Our target was a DUF3168 domain-containing protein from Eikenella, possibly just one domain of it. The site lay mainly along one helix, where exposed hydrophobic side chains sat among charged ones.

Here is the target: MEKTIIDAIRSALPTVEVYHDFAPDDAGSPLVVLQRVGGAGNLFMDNATPGGYQIRLQLAVWAVSRLEAVSLSLRIEKALAALPGVAPIGAAQADYDPDTELRGMRQDFYVLE

And here is the starting minibinder, 86 residues long: SEEERIEAAREELEALLRGVLLLLRRGVPEEEIKEDLARNIEEVEGIEEIASEIGRYIAEVAEEDPEYAERFEELAFEVFRDAGLL

Modelled complex:
């Protein structure tokens, strides 16, 4: 399932690098980092259908400008919401990395496996 | 194909405009948003090929938030006009 999500992002944003878990120190911008977040506690507190297993993925978009980061996050949300079994958990939240000075947008998604 | 490339430019334009509206709602200073938009539209491949459609996209996005529509339209028209696209 994570490969399908990465492929959808790459198809929508062909010039943006997508990384799993972390970006290398020499990664260029803009970039996307995908992480599986949430644990067994989140799974048990999720009242999803007994026959389904939901995972929570977090995507972080990093760009040199706030508008660029926001614009890319909106395009990612549109691309992922079109996938079966994938839904956003609320709106993207702004972030800032003082080390790289990149502007970030973080958004979580529920994914059925 | 040329059709796919032009549609990609439309999607990029729409996302930038919605981003501007979102930043206005969050209280980001308008001068900062203008500079950011101007920089980003220079990076949109094929933007000149859809220039005749820009005014329509601005109007359509403005309809999504009547409270911010006037400020959004003034900001967007200024930036695109200065870029020679309107």
């Amino acid at each position: 399932m994570e490969k399908t999500i990465i492929d959808a992002i790459r198809s929508a944003l062909p010039t943006v690098e997508v990384y799993h878990d972390f970006a290398p120190d020499d990664a260029g911008s803009p970039l996307v980092v995908l992480q599986r977040v949430g644990g067994a506690g989140n799974l048990f507190m999720d009242n999803a259908t007994p026959g389904g297993y939901q995972i929570r993925l977090q995507l972080a978009v990093w760009a040199v400008s706030r508008l660029e980061a926001v614009s890319l996050s909106l395009r990612i949300e549109k691309a992922l919401a079109a996938l079966p079994g994938v839904a956003p958990i609320g709106a993207a939240q702004a972030d800032y990395d003082p080390d790289t000075e990149l502007r970030g947008m973080r958004q979580d998604f529920y994914v059925l496996e | 194909s040329e059709e796919e490339r032009i549609e990609a430019a439309r999607e990029e334009l729409e996302a930038l405009l919605r981003g501007v509206l979102l930043l206005l709602r969050r209280g980001v200073p308008e001068e900062e948003i203008k500079e950011d938009l101007a920089r980003n539209i220079e990076e949109v491949e094929g933007i000149e090929e859809i220039a005749s459609e820009i005014g329509r996209y601005i109007a359509e996005v403005a309809e999504e938030d009547p409270e911010y529509a006037e400020r959004f339209e003034e900001l967007a028209f200024e930036v695109f006009r200065d870029a020679g696209l309107l």

Every structure and binding effect that follows came from computation rather than measurement.

At the start, the binder's first helix lay across target Leu67, Ser71 and Arg75, while its second met target Ser65, Leu67 and Glu68. Each mutant was built on the best binder so far, which I'll call the template.

## Mutant 1

Leu22→Ile with Asn40→Leu — the predicted call: better. On the first helix, Ile22 rested against target Val70 and Leu74, where leucine had only grazed Val70. On the second, Leu40 gave up a hydrogen bond to target Ser65 but added packing against Leu67. Burying more hydrophobic surface plausibly helped, though salt bridges also formed with target Lys78 and Arg66. Both mutations were kept.

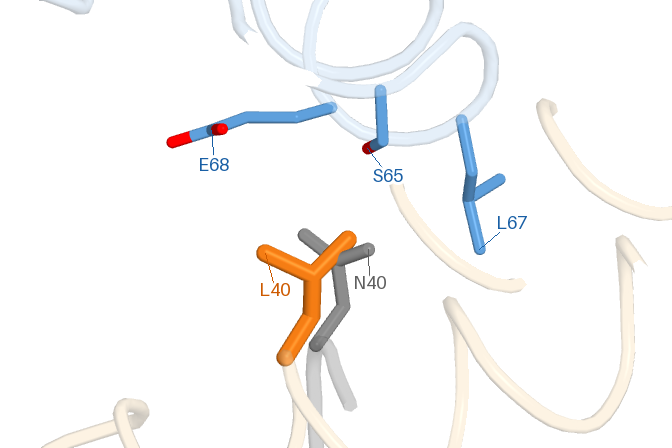
Asn40→Leu beside target Ser65, Leu67 and Glu68, with the old side chain gray, the new one orange and target residues blue. In every panel, a dashed line is a polar contact in that particular model; the text goes by what most predictions agree on, which may be fewer bonds.

## Mutant 2

Judged against the template, the mutant with Ala8→Ile, Ile33→Leu and Arg39→Glu had a firmer predicted hold. Ile8, early in the first helix, reached Pro14 in a target loop, where alanine had made no lasting contact. Binder position 33 still only brushed target Leu67, and position 39 stayed clear, so the new hydrophobic contact seemed the likeliest explanation, though it was not isolated. All three were carried forward.

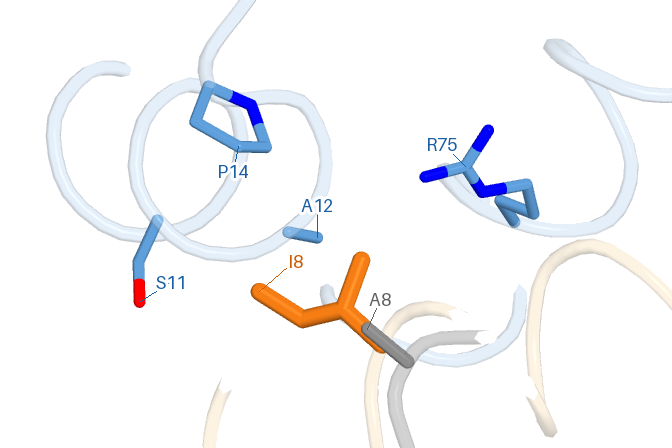
Ala8→Ile near target Ser11, Ala12, Pro14 and Arg75.

## Mutant 3

Were Glu12→Gln and Ala15→Glu adopted, the prediction ran, the target would be held far more weakly. The salt bridge to target Arg75 passed from binder position 12 to 15, but binder positions 15 and 16 both lost target Ser71. Perhaps glutamate was too large where alanine had let the helices sit close. The template stood.

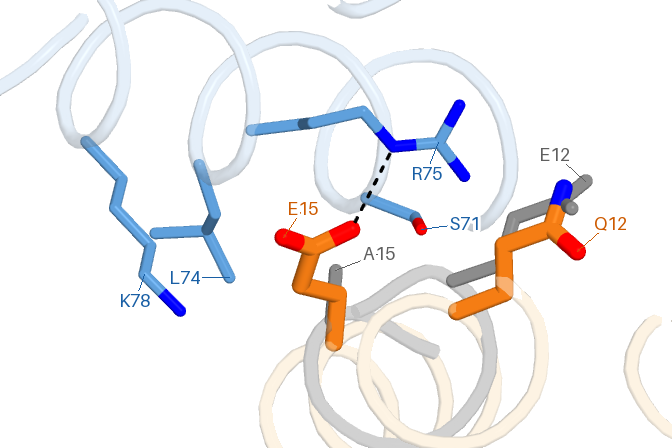
Ala15→Glu and Glu12→Gln with target Ser71, Leu74, Arg75 and Lys78.

## Mutant 4

Glu12→Ile, Leu16→Phe and Leu23→His versus the template, in predicted binding: a large advantage to the template, which stayed. The original residues had paired with target Arg75, touched Ser71, and covered Arg66, Leu67 and Val70, respectively. The mutant could not be placed reliably, so I can only suggest that losing a charge pair and a hydrophobic leucine was costly.

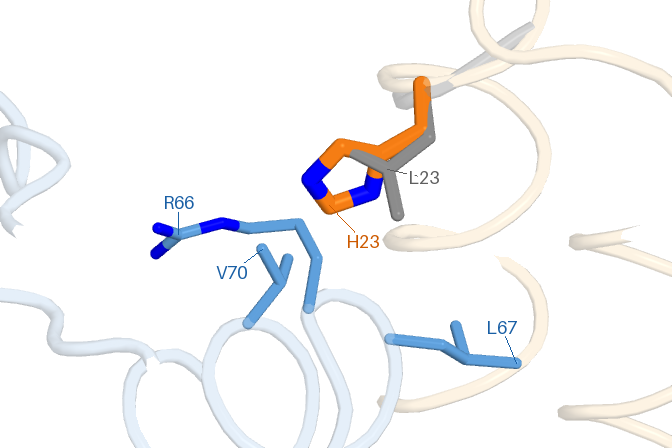
Leu23→His, laid onto the template's pose, with target Arg66, Leu67 and Val70.

## Mutant 5

For Ile8→Glu with Ile22→Val, the computed call was worse. Glu8 still met target Pro14, but brought a charge to a nonpolar ring. The shorter Val22 touched target Val70 instead of Leu74, and binder Glu11 lost its salt bridge to target Lys78. Either mutation could have been responsible, and neither was kept.

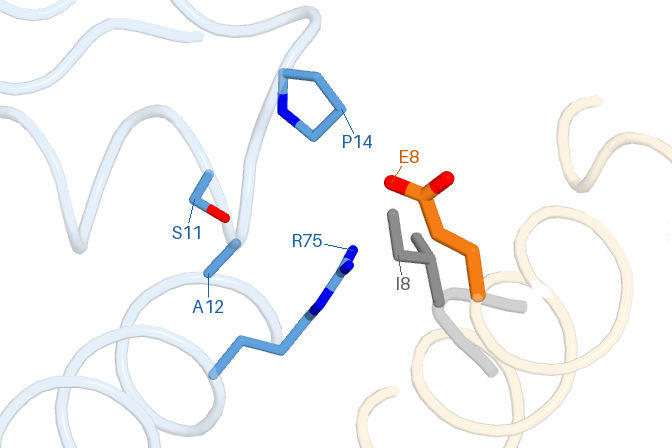
Ile8→Glu near target Ser11, Ala12, Pro14 and Arg75.

## Mutant 6

Against the template, Leu23→Tyr with Asp36→Trp gave a far looser modelled hold. Both original residues had touched target Leu67. Now the binder sat differently, with both aromatics against target Ala91 and hydrogen-bonded to the backbone of Ala92. The rings may have been too bulky for the original arrangement, and they were dropped.

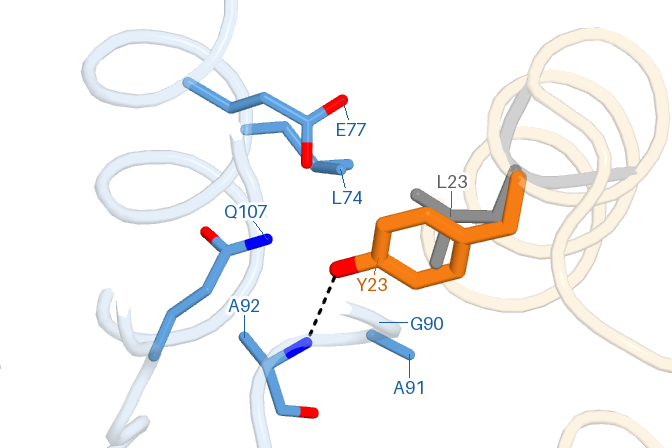
Leu23→Tyr, with the old binder laid onto the new pose, near target Leu74, Ala91 and Ala92.

## Mutant 7

With Glu12→Gln and Leu40→Tyr adopted, the target was expected to be held much more weakly. Gln12 stayed against target Arg75 but, being neutral, lost the salt bridge. Tyr40 hydrogen-bonded to target Ser65 and Glu68, while it and binder Leu37 both came off target Leu67. The new polar contacts apparently did not repay those losses, and the template remained.

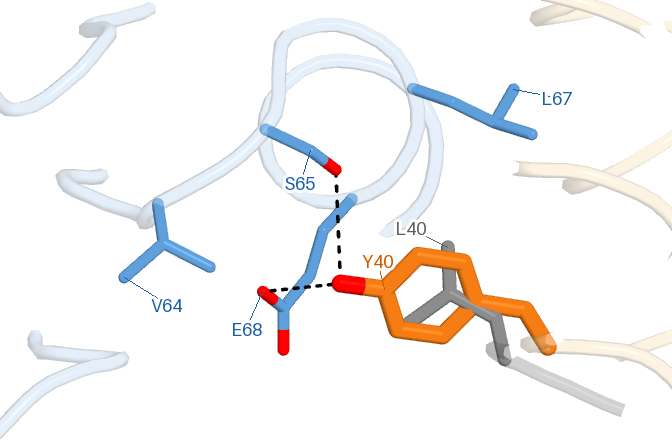
Leu40→Tyr with target Val64, Ser65, Leu67 and Glu68.

## Mutant 8

Glu12→Asn, Leu16→Trp and Ile22→Leu versus the template: the predicted advantage went to the template. Asn12 offered target Arg75 a hydrogen bond in place of a salt bridge, probably a poor trade. Trp16, for all its size, only skimmed target Ser71, where leucine had packed. Leu22 retained target Leu74. None of the three went forward.

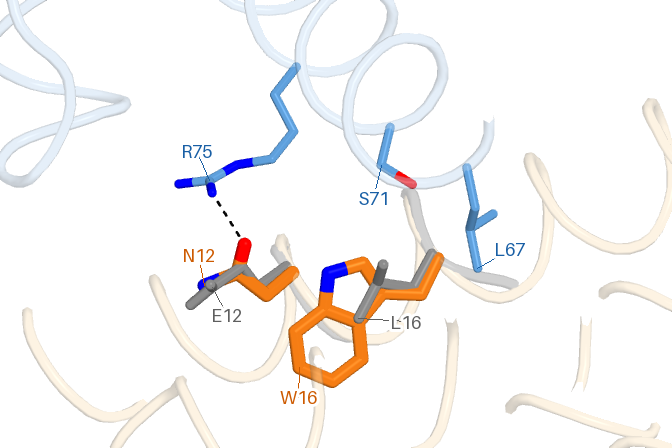
Glu12→Asn and Leu16→Trp with target Leu67, Ser71 and Arg75.

## Mutant 9

Leu37→Ile, Leu40→Glu and Ser52→Glu — the predicted call: far worse. Ile37 nearly lost touch with target Leu67, and Glu40 set a negative charge beside target Glu68, where repulsion seemed likely. Binder position 52, on the third helix, had no steady target contact before or after. The template was unchanged.

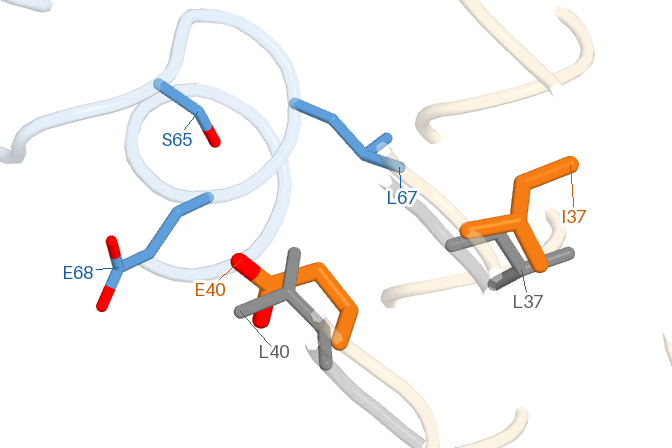
Leu40→Glu and Leu37→Ile with target Ser65, Leu67 and Glu68.

## Mutant 10

Compared with the template, Glu11→Asp, Ala15→Asp and Leu40→Phe left a far looser predicted grip, and were discarded. The old residues had engaged the target at Lys78, at Ser71 and Arg75, and at Leu67 and Glu68. No dependable complex emerged to explain the loss, though an acid had again replaced the binder's small Ala15.

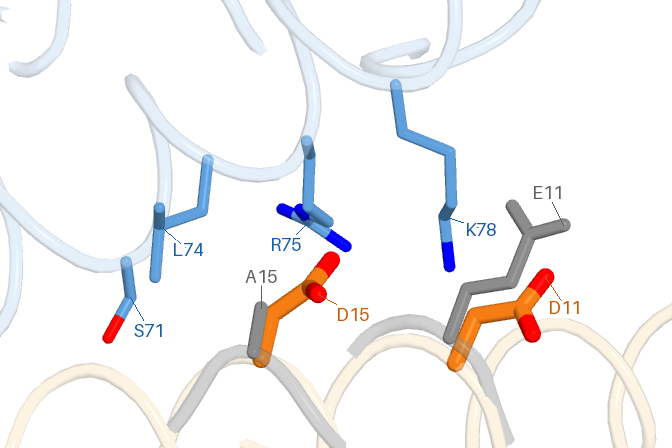
Ala15→Asp and Glu11→Asp with target Ser71, Leu74, Arg75 and Lys78.

## Mutant 11

Had Leu23→Phe, Leu37→Phe and Leu40→Ser been adopted, predicted binding would have been far weaker. All three leucines had gathered around target Leu67. Two rigid rings and a small polar serine may have broken up that cluster, but the mutant's placement was too uncertain to tell. The leucines stayed.

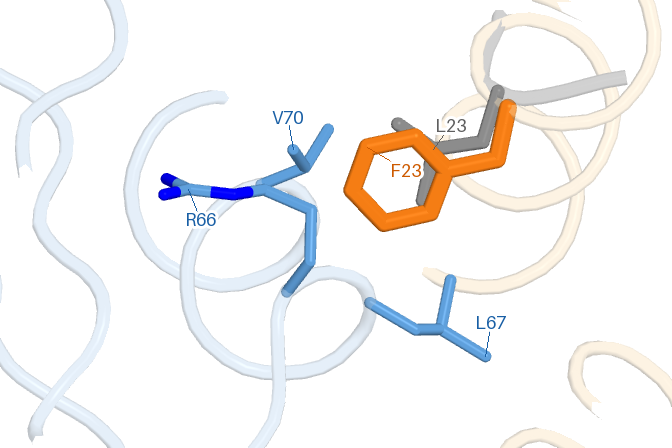
Leu23→Phe, laid onto the template's pose, with target Arg66, Leu67 and Val70.

## Mutant 12

Glu12→Asp, Arg18→Glu and Leu37→Met against the template: computed binding strongly favored keeping the template. Asp12 preserved the salt bridge to target Arg75 but no longer packed against it, suggesting that length mattered alongside charge. Met37 slipped to the edge of target Leu67, while binder position 18 still only grazed target Leu74.

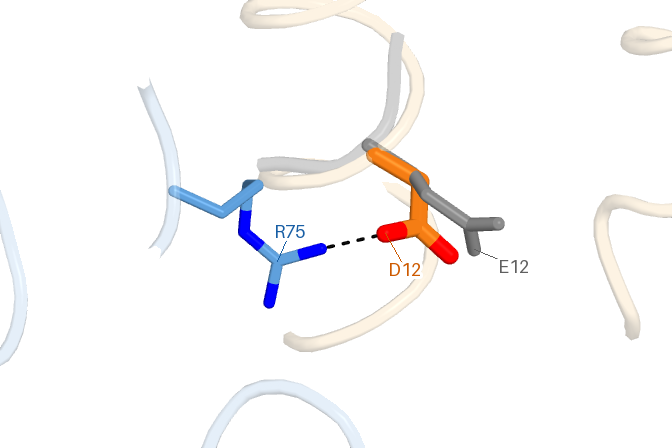
Glu12→Asp beside target Arg75.

## Mutant 13

For Ile8→Leu, Glu11→Asp and Glu42→Ala, the predicted call was better. Leu8 kept target Pro14 and added target Ala12, perhaps because leucine branches farther from the backbone. Asp11 maintained the salt bridge to target Lys78, and binder position 42 remained off the interface. The three joined the template together, their separate contributions unknown.

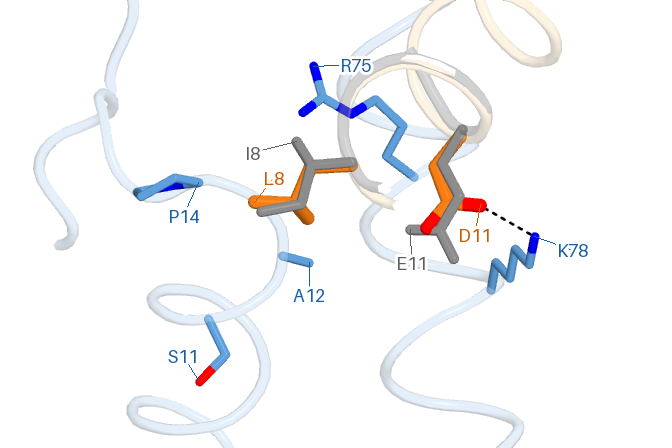
Ile8→Leu and Glu11→Asp with target Ala12, Pro14, Arg75 and Lys78.

## Mutant 14

Judged against this template, the Glu14→Gln, Arg18→Gly and Leu40→Tyr mutant had a looser modelled hold. Gln14 forfeited a salt bridge to target Lys78, and Gly18, like arginine, hardly reached target Leu74. Tyr40 again traded target Leu67 for hydrogen bonds, and binder Glu12 lost its bridge to target Arg75. Glycine may also have destabilized the helix. All were set aside.

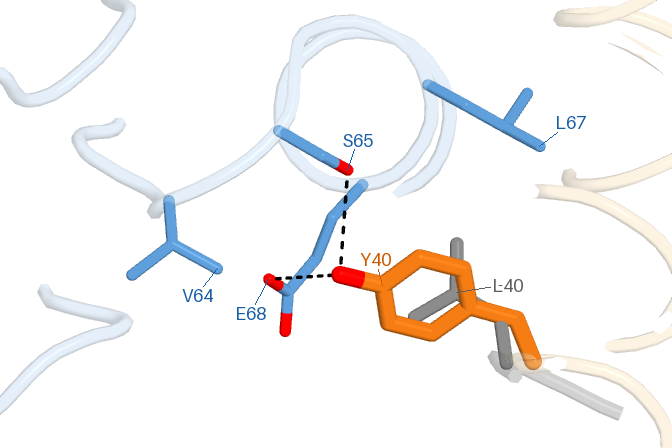
Leu40→Tyr among target Val64, Ser65, Leu67 and Glu68.

## Mutant 15

Were Asp11→Glu, Val20→Leu and Leu40→Pro taken up, the target would be held far more weakly, by prediction. Asp11 had paired with target Lys78, and the other two had touched target Leu67, but no trustworthy pose showed what replaced those contacts. Glu11 had served in earlier templates, so I suspected helix disruption by proline or crowding by Leu20. The template stood.

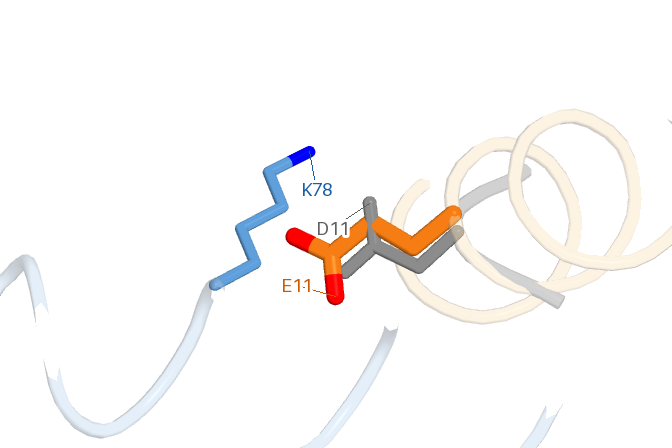
Asp11→Glu beside target Lys78.

## Mutant 16

Leu8→Glu and Leu40→Asn versus the template, in predicted binding: advantage to the template. Glu8 gained a salt bridge to target Arg75 but lost target Ala12, Asn40 let go of target Leu67, and binder Glu14 lost its bridge to target Lys78. The new charge pair seemingly could not compensate, and neither mutation was kept.

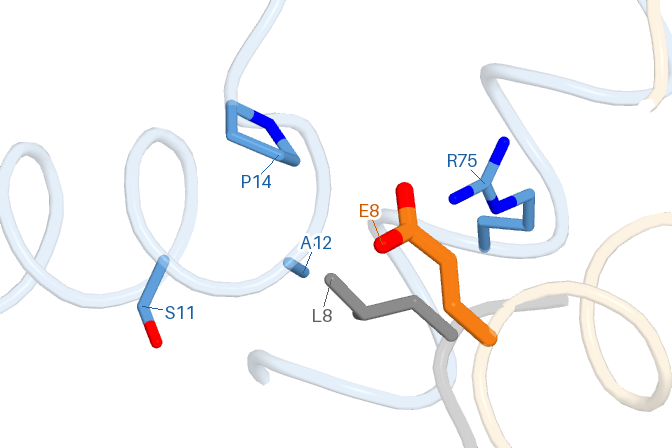
Leu8→Glu near target Ser11, Ala12, Pro14 and Arg75.

## The design and its interface

The best design overall was mutant 13, predicted to bind far better than the start. It carried Ala8→Leu, Glu11→Asp, Leu22→Ile, Ile33→Leu, Arg39→Glu, Asn40→Leu and Glu42→Ala, and its interface was modelled with confidence.

Here is its sequence: SEEERIELARDELEALLRGVLILLRRGVPEEELKEDLAELIAEVEGIEEIASEIGRYIAEVAEEDPEYAERFEELAFEVFRDAGLL

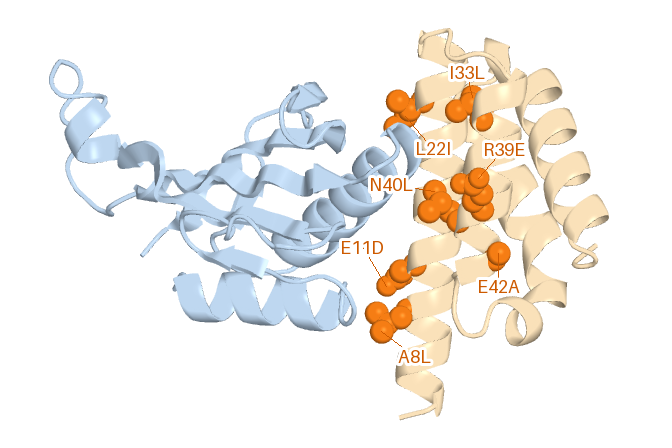
The final complex, with the target pale blue, the binder pale orange and side chains that differ from the start as orange spheres.

So what did this target want? The predictions favored an aliphatic cluster around target Leu67, made from binder Val20, Leu23, Leu37 and Leu40, with Asp36 alongside. They favored more hydrophobic contact along the first helix, with Ile22 on target Leu74, Leu8 on target Ala12 and Pro14, and Leu16 and a small Ala15 against target Ser71. And they favored acids facing the target's positive charges: a full-length Glu12 for target Arg75, and Glu14 with either acid at position 11 for target Lys78.

Because mutations came in groups, the things to avoid remained inferences. The predictions went against designs that put aromatics into the cluster, placed acids at binder positions 8, 15 or 40, shortened or neutralized Glu12, or exchanged Leu40's packing on target Leu67 for hydrogen bonds.